# Fitting a nanobody to a recombinase domain-containing protein

A protein surface that mixes greasy side chains with charged ones poses an awkward problem. A binder gains by covering the greasy parts, but it pays for every polar group it pulls away from water without supplying a new partner. The site considered here, on a recombinase domain-containing protein from Pseudomonadota, spreads just such a mixture over helices and loops.

The target sequence, which may be a single domain of the protein: MSSRVNRKLENSARVCIMIDRFRADGITEPGMLADALNAAGLRTNRGALWSLVEILRFQARPRPAKQIEAVLQLMRYKLI

The starting nanobody: EVQLVESGGGLVQAGGSLRLSCVASGIVIPSTVRAWYRQPPGNERDWVATIYRSLLMYADSVKGRFTVSRDNAKNTLYLQMNSLEPEDTATYYCWDLSSKIWGQGTLVTVSS

Predicted starting complex, target first:
């Protein structure tokens, strides 16, 4: 499995996790989600800034559930 | 209504340190995203650092040299900048996601 594919899956998982956290805080508009992600230092898999259109395209894709769980465990460990 | 006022900029020699402050006034939402950006002369505004709840996030170019922190009692966001380089020369801006307000900026000049 190539390291490029693994990095893209990890990035997508981090974005999913952060969108979930932003939504829990009431940040739900796609344009605001894009602004929040950019301000969190997160970028698309191509390295570009998030836009409203990129959020809508991203949210239409299947979530990488296994990678999300792996990243969540890492984040819990570092945050505790 | 939220206002953000940055301060602490100035002229410093390479290798030096500065601490920037961003004082927020008005109603501040505790769960907001608060960030530092910078605009080098003749360039676009670049992300520097963000605080969101307990998460601290940094651009690769400043990791290990800059530290963002917050004093909730004073509604103040700080940016501690160490080991400054001439490429850190920029106007530094504070930004608040929930209000979408920018401060007016504070100029940092790092001389060689």
């Amino acid at each position: 499995m190539s390291s490029r594919v693994n990095r893209k899956l990890e990035n997508s998982a981090r974005v999913c996790i952060m969108i979930d956290r932003f939504r829990a805080d009431g940040i739900t508009e796609p344009g605001m989600l894009a602004d929040a992600l950019n301000a969190a230092g997160l970028r698309t898999n191509r390295g570009a800034l998030w836009s409203l259109v990129e959020i809508l395209r991203f949210q239409a894709r299947p979530r990488p559930a296994k990678q999300i769980e792996a990243v969540l465990q890492l984040m819990r460990y570092k945050l505790i | 209504e939220v206002q953000l006022v940055e301060s602490g900029g100035g002229l410093v020699q390479a290798g030096g340190s500065l601490r920037l402050s961003c004082v927020a006034s008005g109603i501040v939402i505790p769960s907001t995203v608060r960030a530092w950006y910078r605009q080098p002369p003749g360039n676009e505004r670049d992300w520097v650092a963000t605080i969101y709840r307990s998460l601290l996030m940094y651009a690769d170019s400043v990791k290990g040299r800059f530290t963002v922190s917050r004093d909730n009692a004073k509604n103040t966001l700080y940016l501690q900048m160490n080991s400054l380089e001439p490429e850190d020369t920029a106007t530094y801006y504070c930004w608040d996601l929930s209000s979408k307000i920018w401060g007016q900026g504070t100029l940092v000049t790092v001389s060689s």

Residues are numbered sequentially along each chain, not by an antibody scheme. Every structure and binding outcome here comes from computation, not measurement. Each variant is built on the best design so far, called the reference, and compared with it.

## The binding loops: CDR1, CDR2 and CDR3

The first variant is Y52T, which trades an aromatic ring in CDR2 for a small side chain that also carries a hydroxyl. The starting nanobody cannot be placed reliably on the target, so neither Y52 nor any of its other residues has contacts to describe. No effect on affinity is expected from Y52T. The variant's placement is just as uncertain, and the starting design remains the reference.

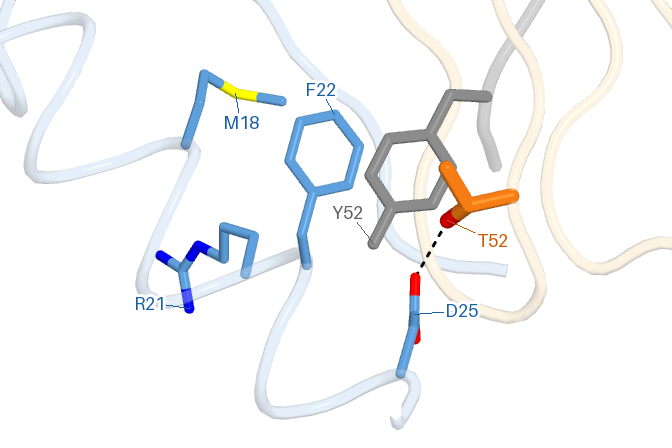
Y52T is shown with target M18, R21, F22 and D25, with the old side chain in gray, the new one in orange and target residues in blue. These views use one predicted model apiece and draw its polar contacts as dashes; the description keeps to bonds found in a majority of the models.

Next, Y52W enlarges that ring, while in CDR3 L97F makes a leucine aromatic and K100A removes a positive charge. If the binder undergoes all three, its complex with the target is predicted to form less readily. No clear binding mode emerges, and the loss cannot be assigned to any one mutation.

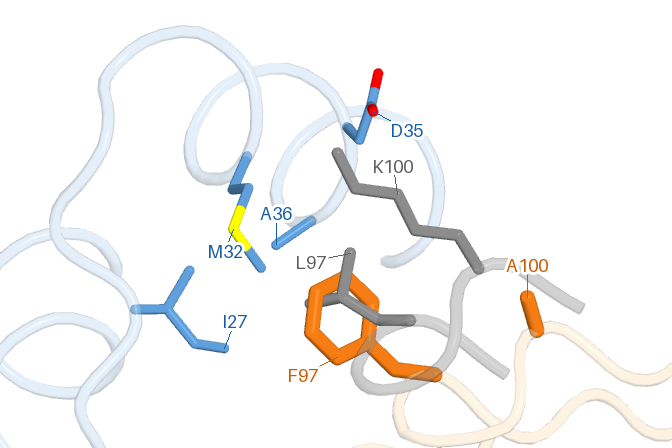
L97F and K100A are shown with target I27, M32, D35 and A36.

S31G removes a small polar side chain from CDR1 and gives the backbone more freedom. The computed verdict is unchanged binding. With the complex still poorly defined, this suggests only that the serine contributes little at this stage, and it stays.

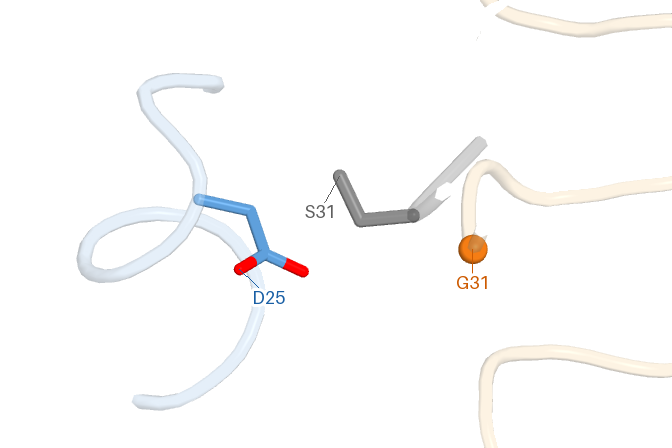
S31G is shown with target D25.

T50G and S54T remove a side chain and add a methyl group in CDR2, alongside W95F, which shrinks a CDR3 ring. The binder with these mutations is predicted to underperform the reference. It has no dependable contacts to explain why.

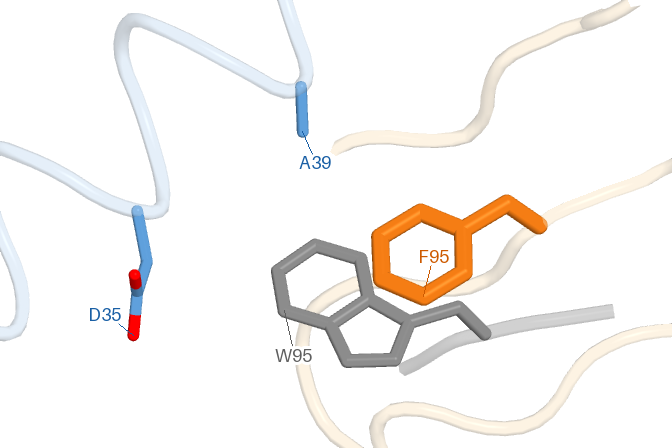
W95F is shown with target D35 and A39.

Another variant shortens a side chain in each loop, through V33A in CDR1, R53H in CDR2 and L97V in CDR3. The predicted effect on affinity is detrimental. Losing hydrophobic surface or positive charge could matter, but the modelled complex is too uncertain to say.

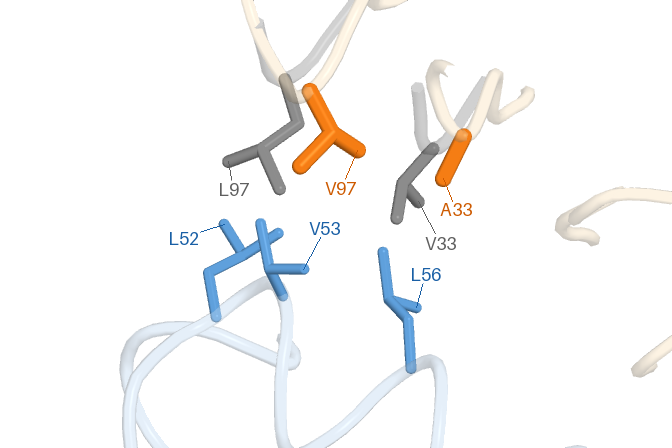
L97V and V33A are shown with target L52, V53 and L56, with the old binder laid onto the new pose.

R53Y alone replaces the flexible, positive CDR2 arginine with a neutral ring. With this mutation, the complex is expected to form less readily. No trustworthy contacts appear, though both variants that remove this arginine fare worse, hinting that its charge or reach is useful.

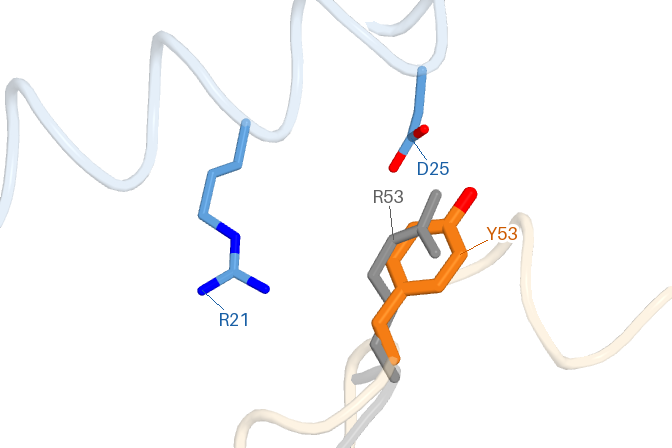
R53Y is shown with target R21 and D25.

Back in CDR1, S31M puts a long, flexible, nonpolar side chain in place of the serine. The predicted verdict is unchanged binding. This variant can be placed on the target, with M31 just grazing target D25. Methionine has little to offer a carboxylate, which may be why nothing is gained, and the mutation is not kept.

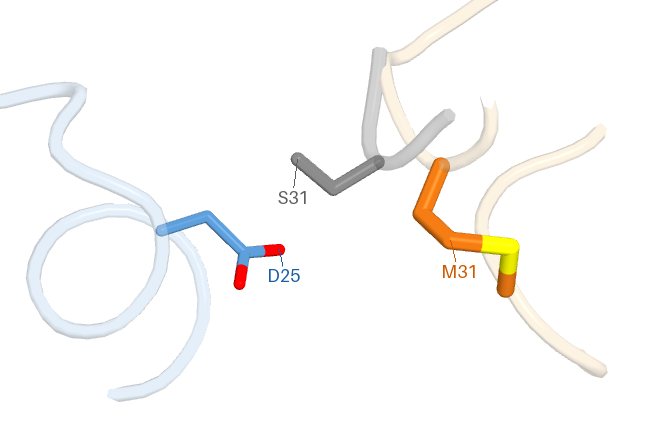
S31M is shown with target D25.

T50L exchanges a CDR2 threonine for a larger side chain with no hydroxyl. In the prediction, this binder falls behind the reference. Neither design has a settled position on the target, so contacts cannot tell us whether size or polarity is responsible.

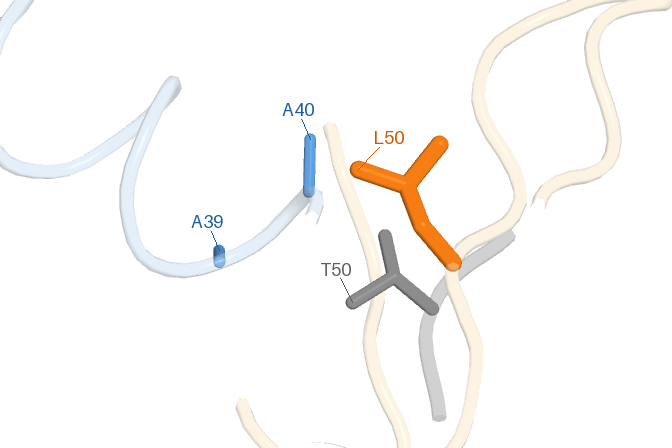
T50L is shown with target A39 and A40.

Y52V and L55W remove one ring from CDR2 and add another, while W95K replaces a CDR3 ring with a charged chain. Their expected effect on affinity is detrimental. The binding mode is again unresolved, leaving the cause open and the starting design in place.

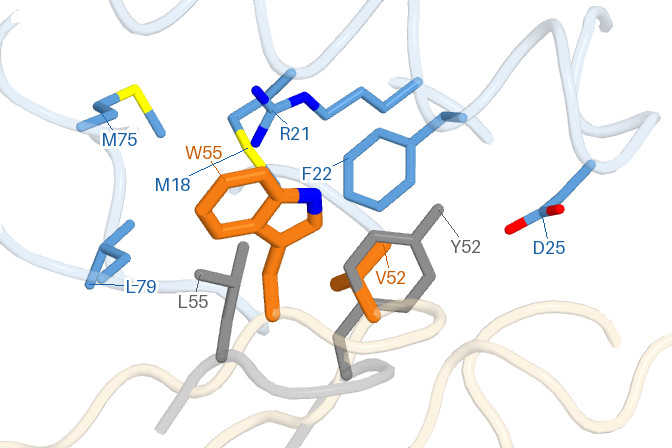
Y52V and L55W are shown with target M18, R21, F22, D25, M75 and L79.

## Around target D25 and I27

S98R replaces a short CDR3 serine, which has no established contacts, with a long, positive arginine. If the binder undergoes S98R, the complex is predicted to form more readily. The nanobody now takes a defined position, with R98 hydrogen bonding to the backbone of target D25. Arginine plausibly reaches a carbonyl that serine cannot. Its charge may also suit the acidic neighbour, although the modelled contact is not a salt bridge. This variant becomes the reference.

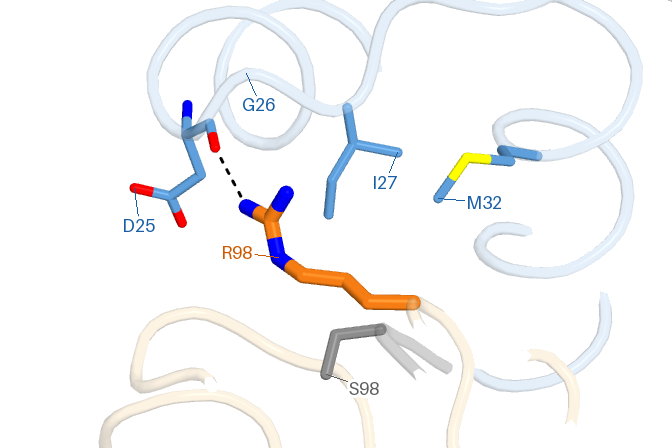
S98R is shown with target D25, G26, I27 and M32.

S31R, V33Y and L97F each enlarge an interface residue. In the reference, binder S31 rests against target D25, V33 meets target F22, and L97 nestles among target I27, M32, D35 and A36. The computed verdict is greatly reduced binding. The defined binding mode disappears, perhaps because the added bulk crowds surfaces that already touch. Any of the three could be responsible, and none is kept.

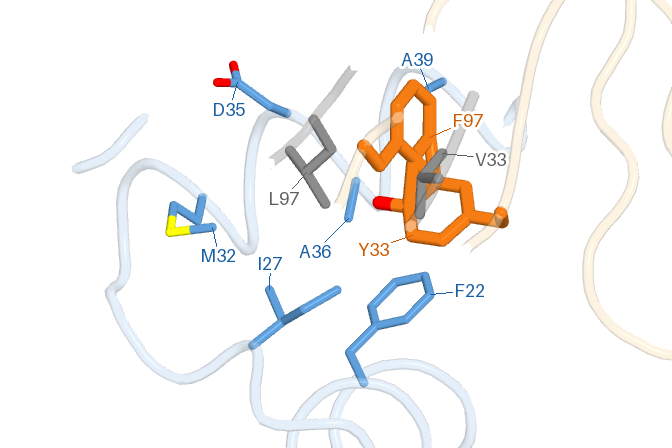
L97F and V33Y are shown with target F22, I27, M32, D35, A36 and A39.

## Beside target M18 and R21

L55E puts a negative charge into CDR2, where the leucine makes a hydrophobic contact with target M18. The binder with L55E is predicted to outbind the reference by a wide margin. E55 forms a salt bridge with target R21, and binder R53 now also lies close to that like-charged arginine. The new charge pair apparently outweighs both this possible repulsion and the lost leucine contact. A hydrophobic contact can be worth trading when an opposite charge is within reach. L55E joins S98R in the reference.

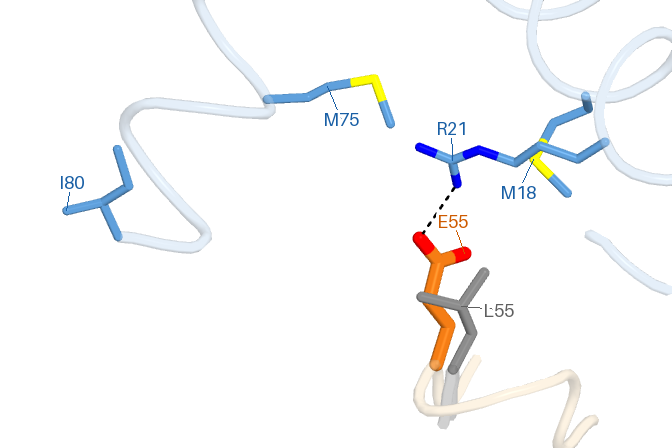
L55E is shown with target M18, R21, M75 and I80.

## The helix end at target A39 and A40

T50F installs a large ring where the binder's threonine lies against target A39 and hydrogen bonds to its backbone. The predicted effect on affinity is strongly detrimental. The nanobody no longer docks in a reliable way. Phenylalanine lacks a hydroxyl and needs much more room, so a lost hydrogen bond, crowding or both could explain the result.

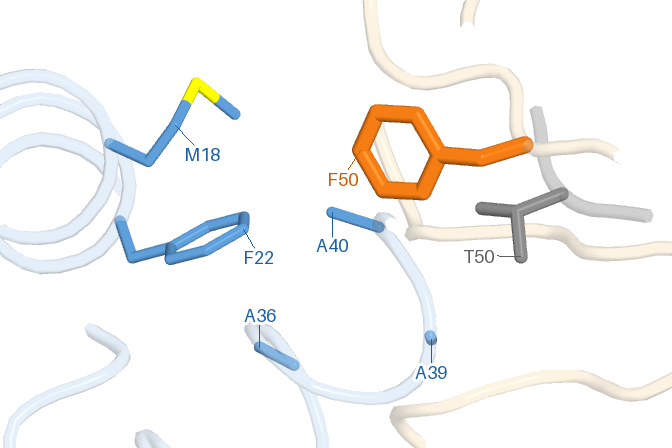
T50F is shown with target M18, F22, A36, A39 and A40.

T50V changes the same contact with target A39, keeping the threonine's branched shape but swapping its hydroxyl for a methyl. With valine here, the complex is expected to form far less readily. Its geometry again becomes uncertain, and this time bulk is a poor explanation. Glycine, leucine, phenylalanine and valine all lack the hydroxyl, which points to the hydrogen bond as the important feature. Carbonyls near a helix end often have no partner within the helix, and covering one without a donor is costly. T50 stays.

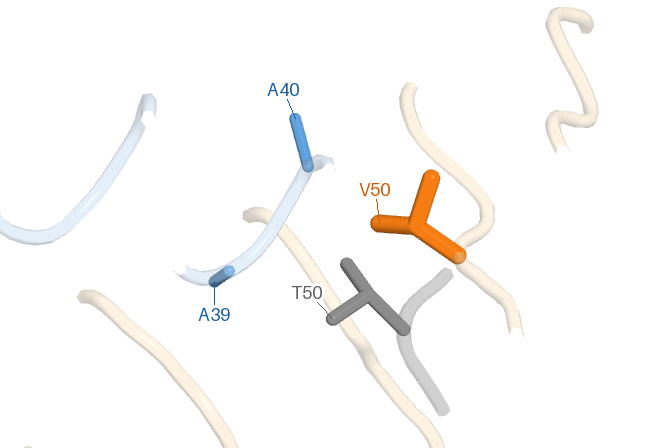
T50V is shown with target A39 and A40.

## Across the face and around the rim

T32F, M57F and K100N alter all three loops. In the reference, binder T32 has no consistent partner, M57 leans on target A40, and K100 only brushes target M32. The predicted verdict on the trio is improved binding. F32 now lies against target D25, F57 keeps the contact with target A40, and N100 makes no lasting contact. Elsewhere, binder S31 loses its packing on target D25 and binder W95 its packing on target A39, while binder R53 is no longer close to target R21.

The gain could come from the new rings or from eased repulsion between the arginines, but no variant separates these mutations. All three are carried forward.

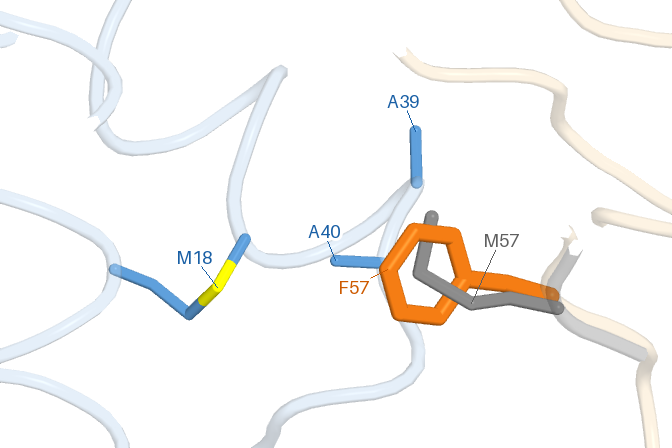
M57F is shown with target M18, A39 and A40.

V33F enlarges a CDR1 valine that now makes only glancing contact with target F22 and I27. The binder with V33F is predicted to match the reference. F33 presses against target F22, A36 and A39, but binder T50 loses its packing against that same A39. The ring may simply exchange one contact for others of similar worth, and valine is retained.

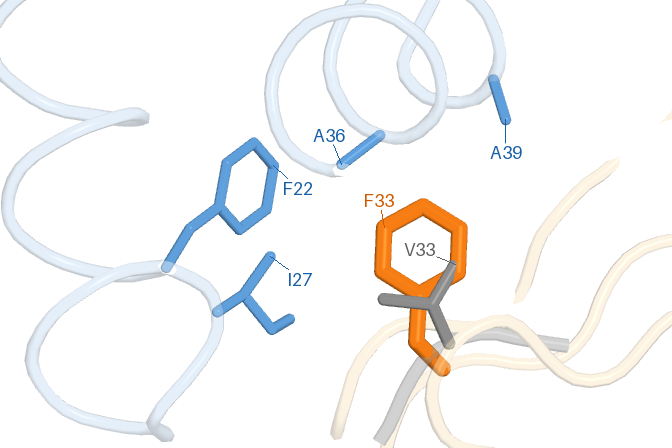
V33F is shown with target F22, I27, A36 and A39.

S54K adds a positive charge at a CDR2 position where serine has no regular contact with the target. No effect on affinity is expected. The lysine finds no partner either and probably stays in water, so the reference keeps its serine.

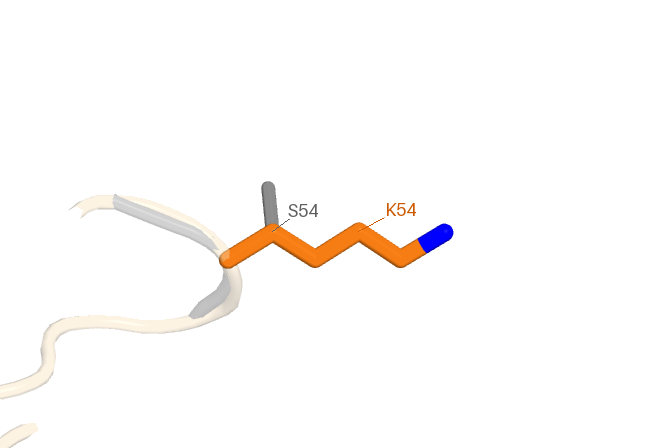
S54K is shown with no target residue close enough to be drawn.

V28T introduces a hydroxyl into CDR1, at a valine that does not steadily touch the target. After this mutation, the complex is predicted to form about as readily as before. T28 is likewise unengaged, and although binder R53 gains packing against target D25, that brings no evident benefit. Valine and threonine seem interchangeable here, unlike at binder position 50, presumably because no interface hydrogen bond is at stake. The mutation is not adopted.

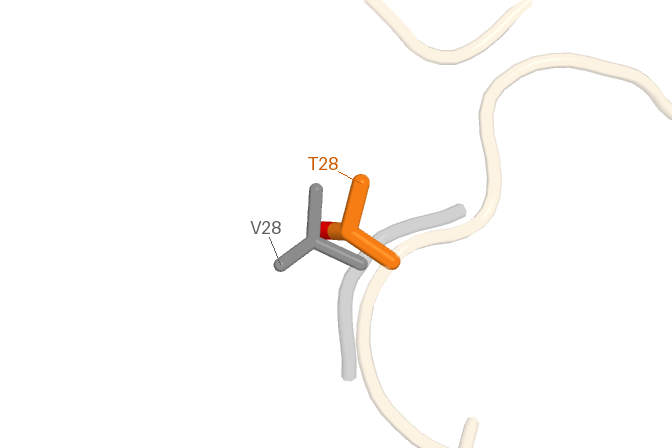
V28T is shown with no target residue near enough to appear.

## What this target wants from a binder

The best design carries T32F, L55E, M57F, S98R and K100N. It is predicted to bind far better than the starting nanobody, with a confidently modelled interface.

Its sequence: EVQLVESGGGLVQAGGSLRLSCVASGIVIPSFVRAWYRQPPGNERDWVATIYRSELFYADSVKGRFTVSRDNAKNTLYLQMNSLEPEDTATYYCWDLRSNIWGQGTLVTVSS

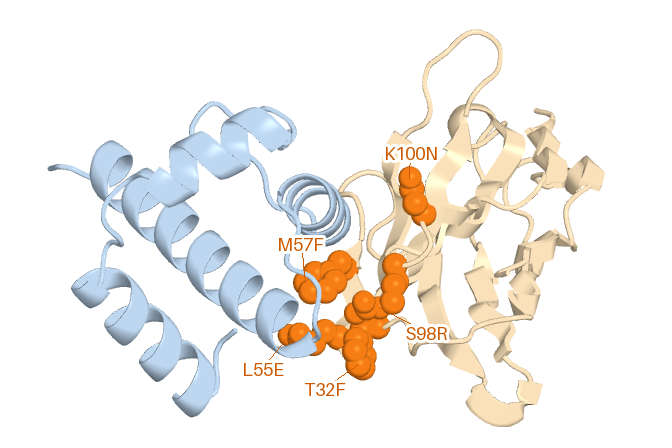
The whole final complex is shown with the target in pale blue, the binder in pale orange and the side chains that differ from the start as orange spheres.

The predictions favor specific polar partners, most clearly at three binder positions. They call for glutamate at 55 to pair with target R21, arginine at 98 to reach the backbone of target D25, and threonine at 50 to hydrogen bond with the backbone of target A39. Arginine is also favored at 53, where it forms a salt bridge with target D25 in the best design.

Aromatic and hydrophobic side chains fill out the modelled interface. Binder L97 covers target I27, M32 and A36, while binder F32, F57 and W95 rest on target D25, A40 and D35, respectively. The nanobody's framework residue W47 spans target A39 to G41 and hydrogen bonds to the A39 backbone. Binder Y52 lies against target M18 and F22, and hydrogen bonds to target D25 and the backbone of target R21. The individual value of these residues is less certain: W47 is never mutated, most change only in combinations, and Y52T makes no predicted difference in the poorly placed starting design.

Above all, the predictions favor keeping the hydroxyl at binder position 50 and avoiding added bulk at 31, 33 and 97 all at once. They offer no reward for the changes tried at 28 and 54, which have no steady contact with the target, or for a larger ring at 33 that gains packing at a neighbour's expense.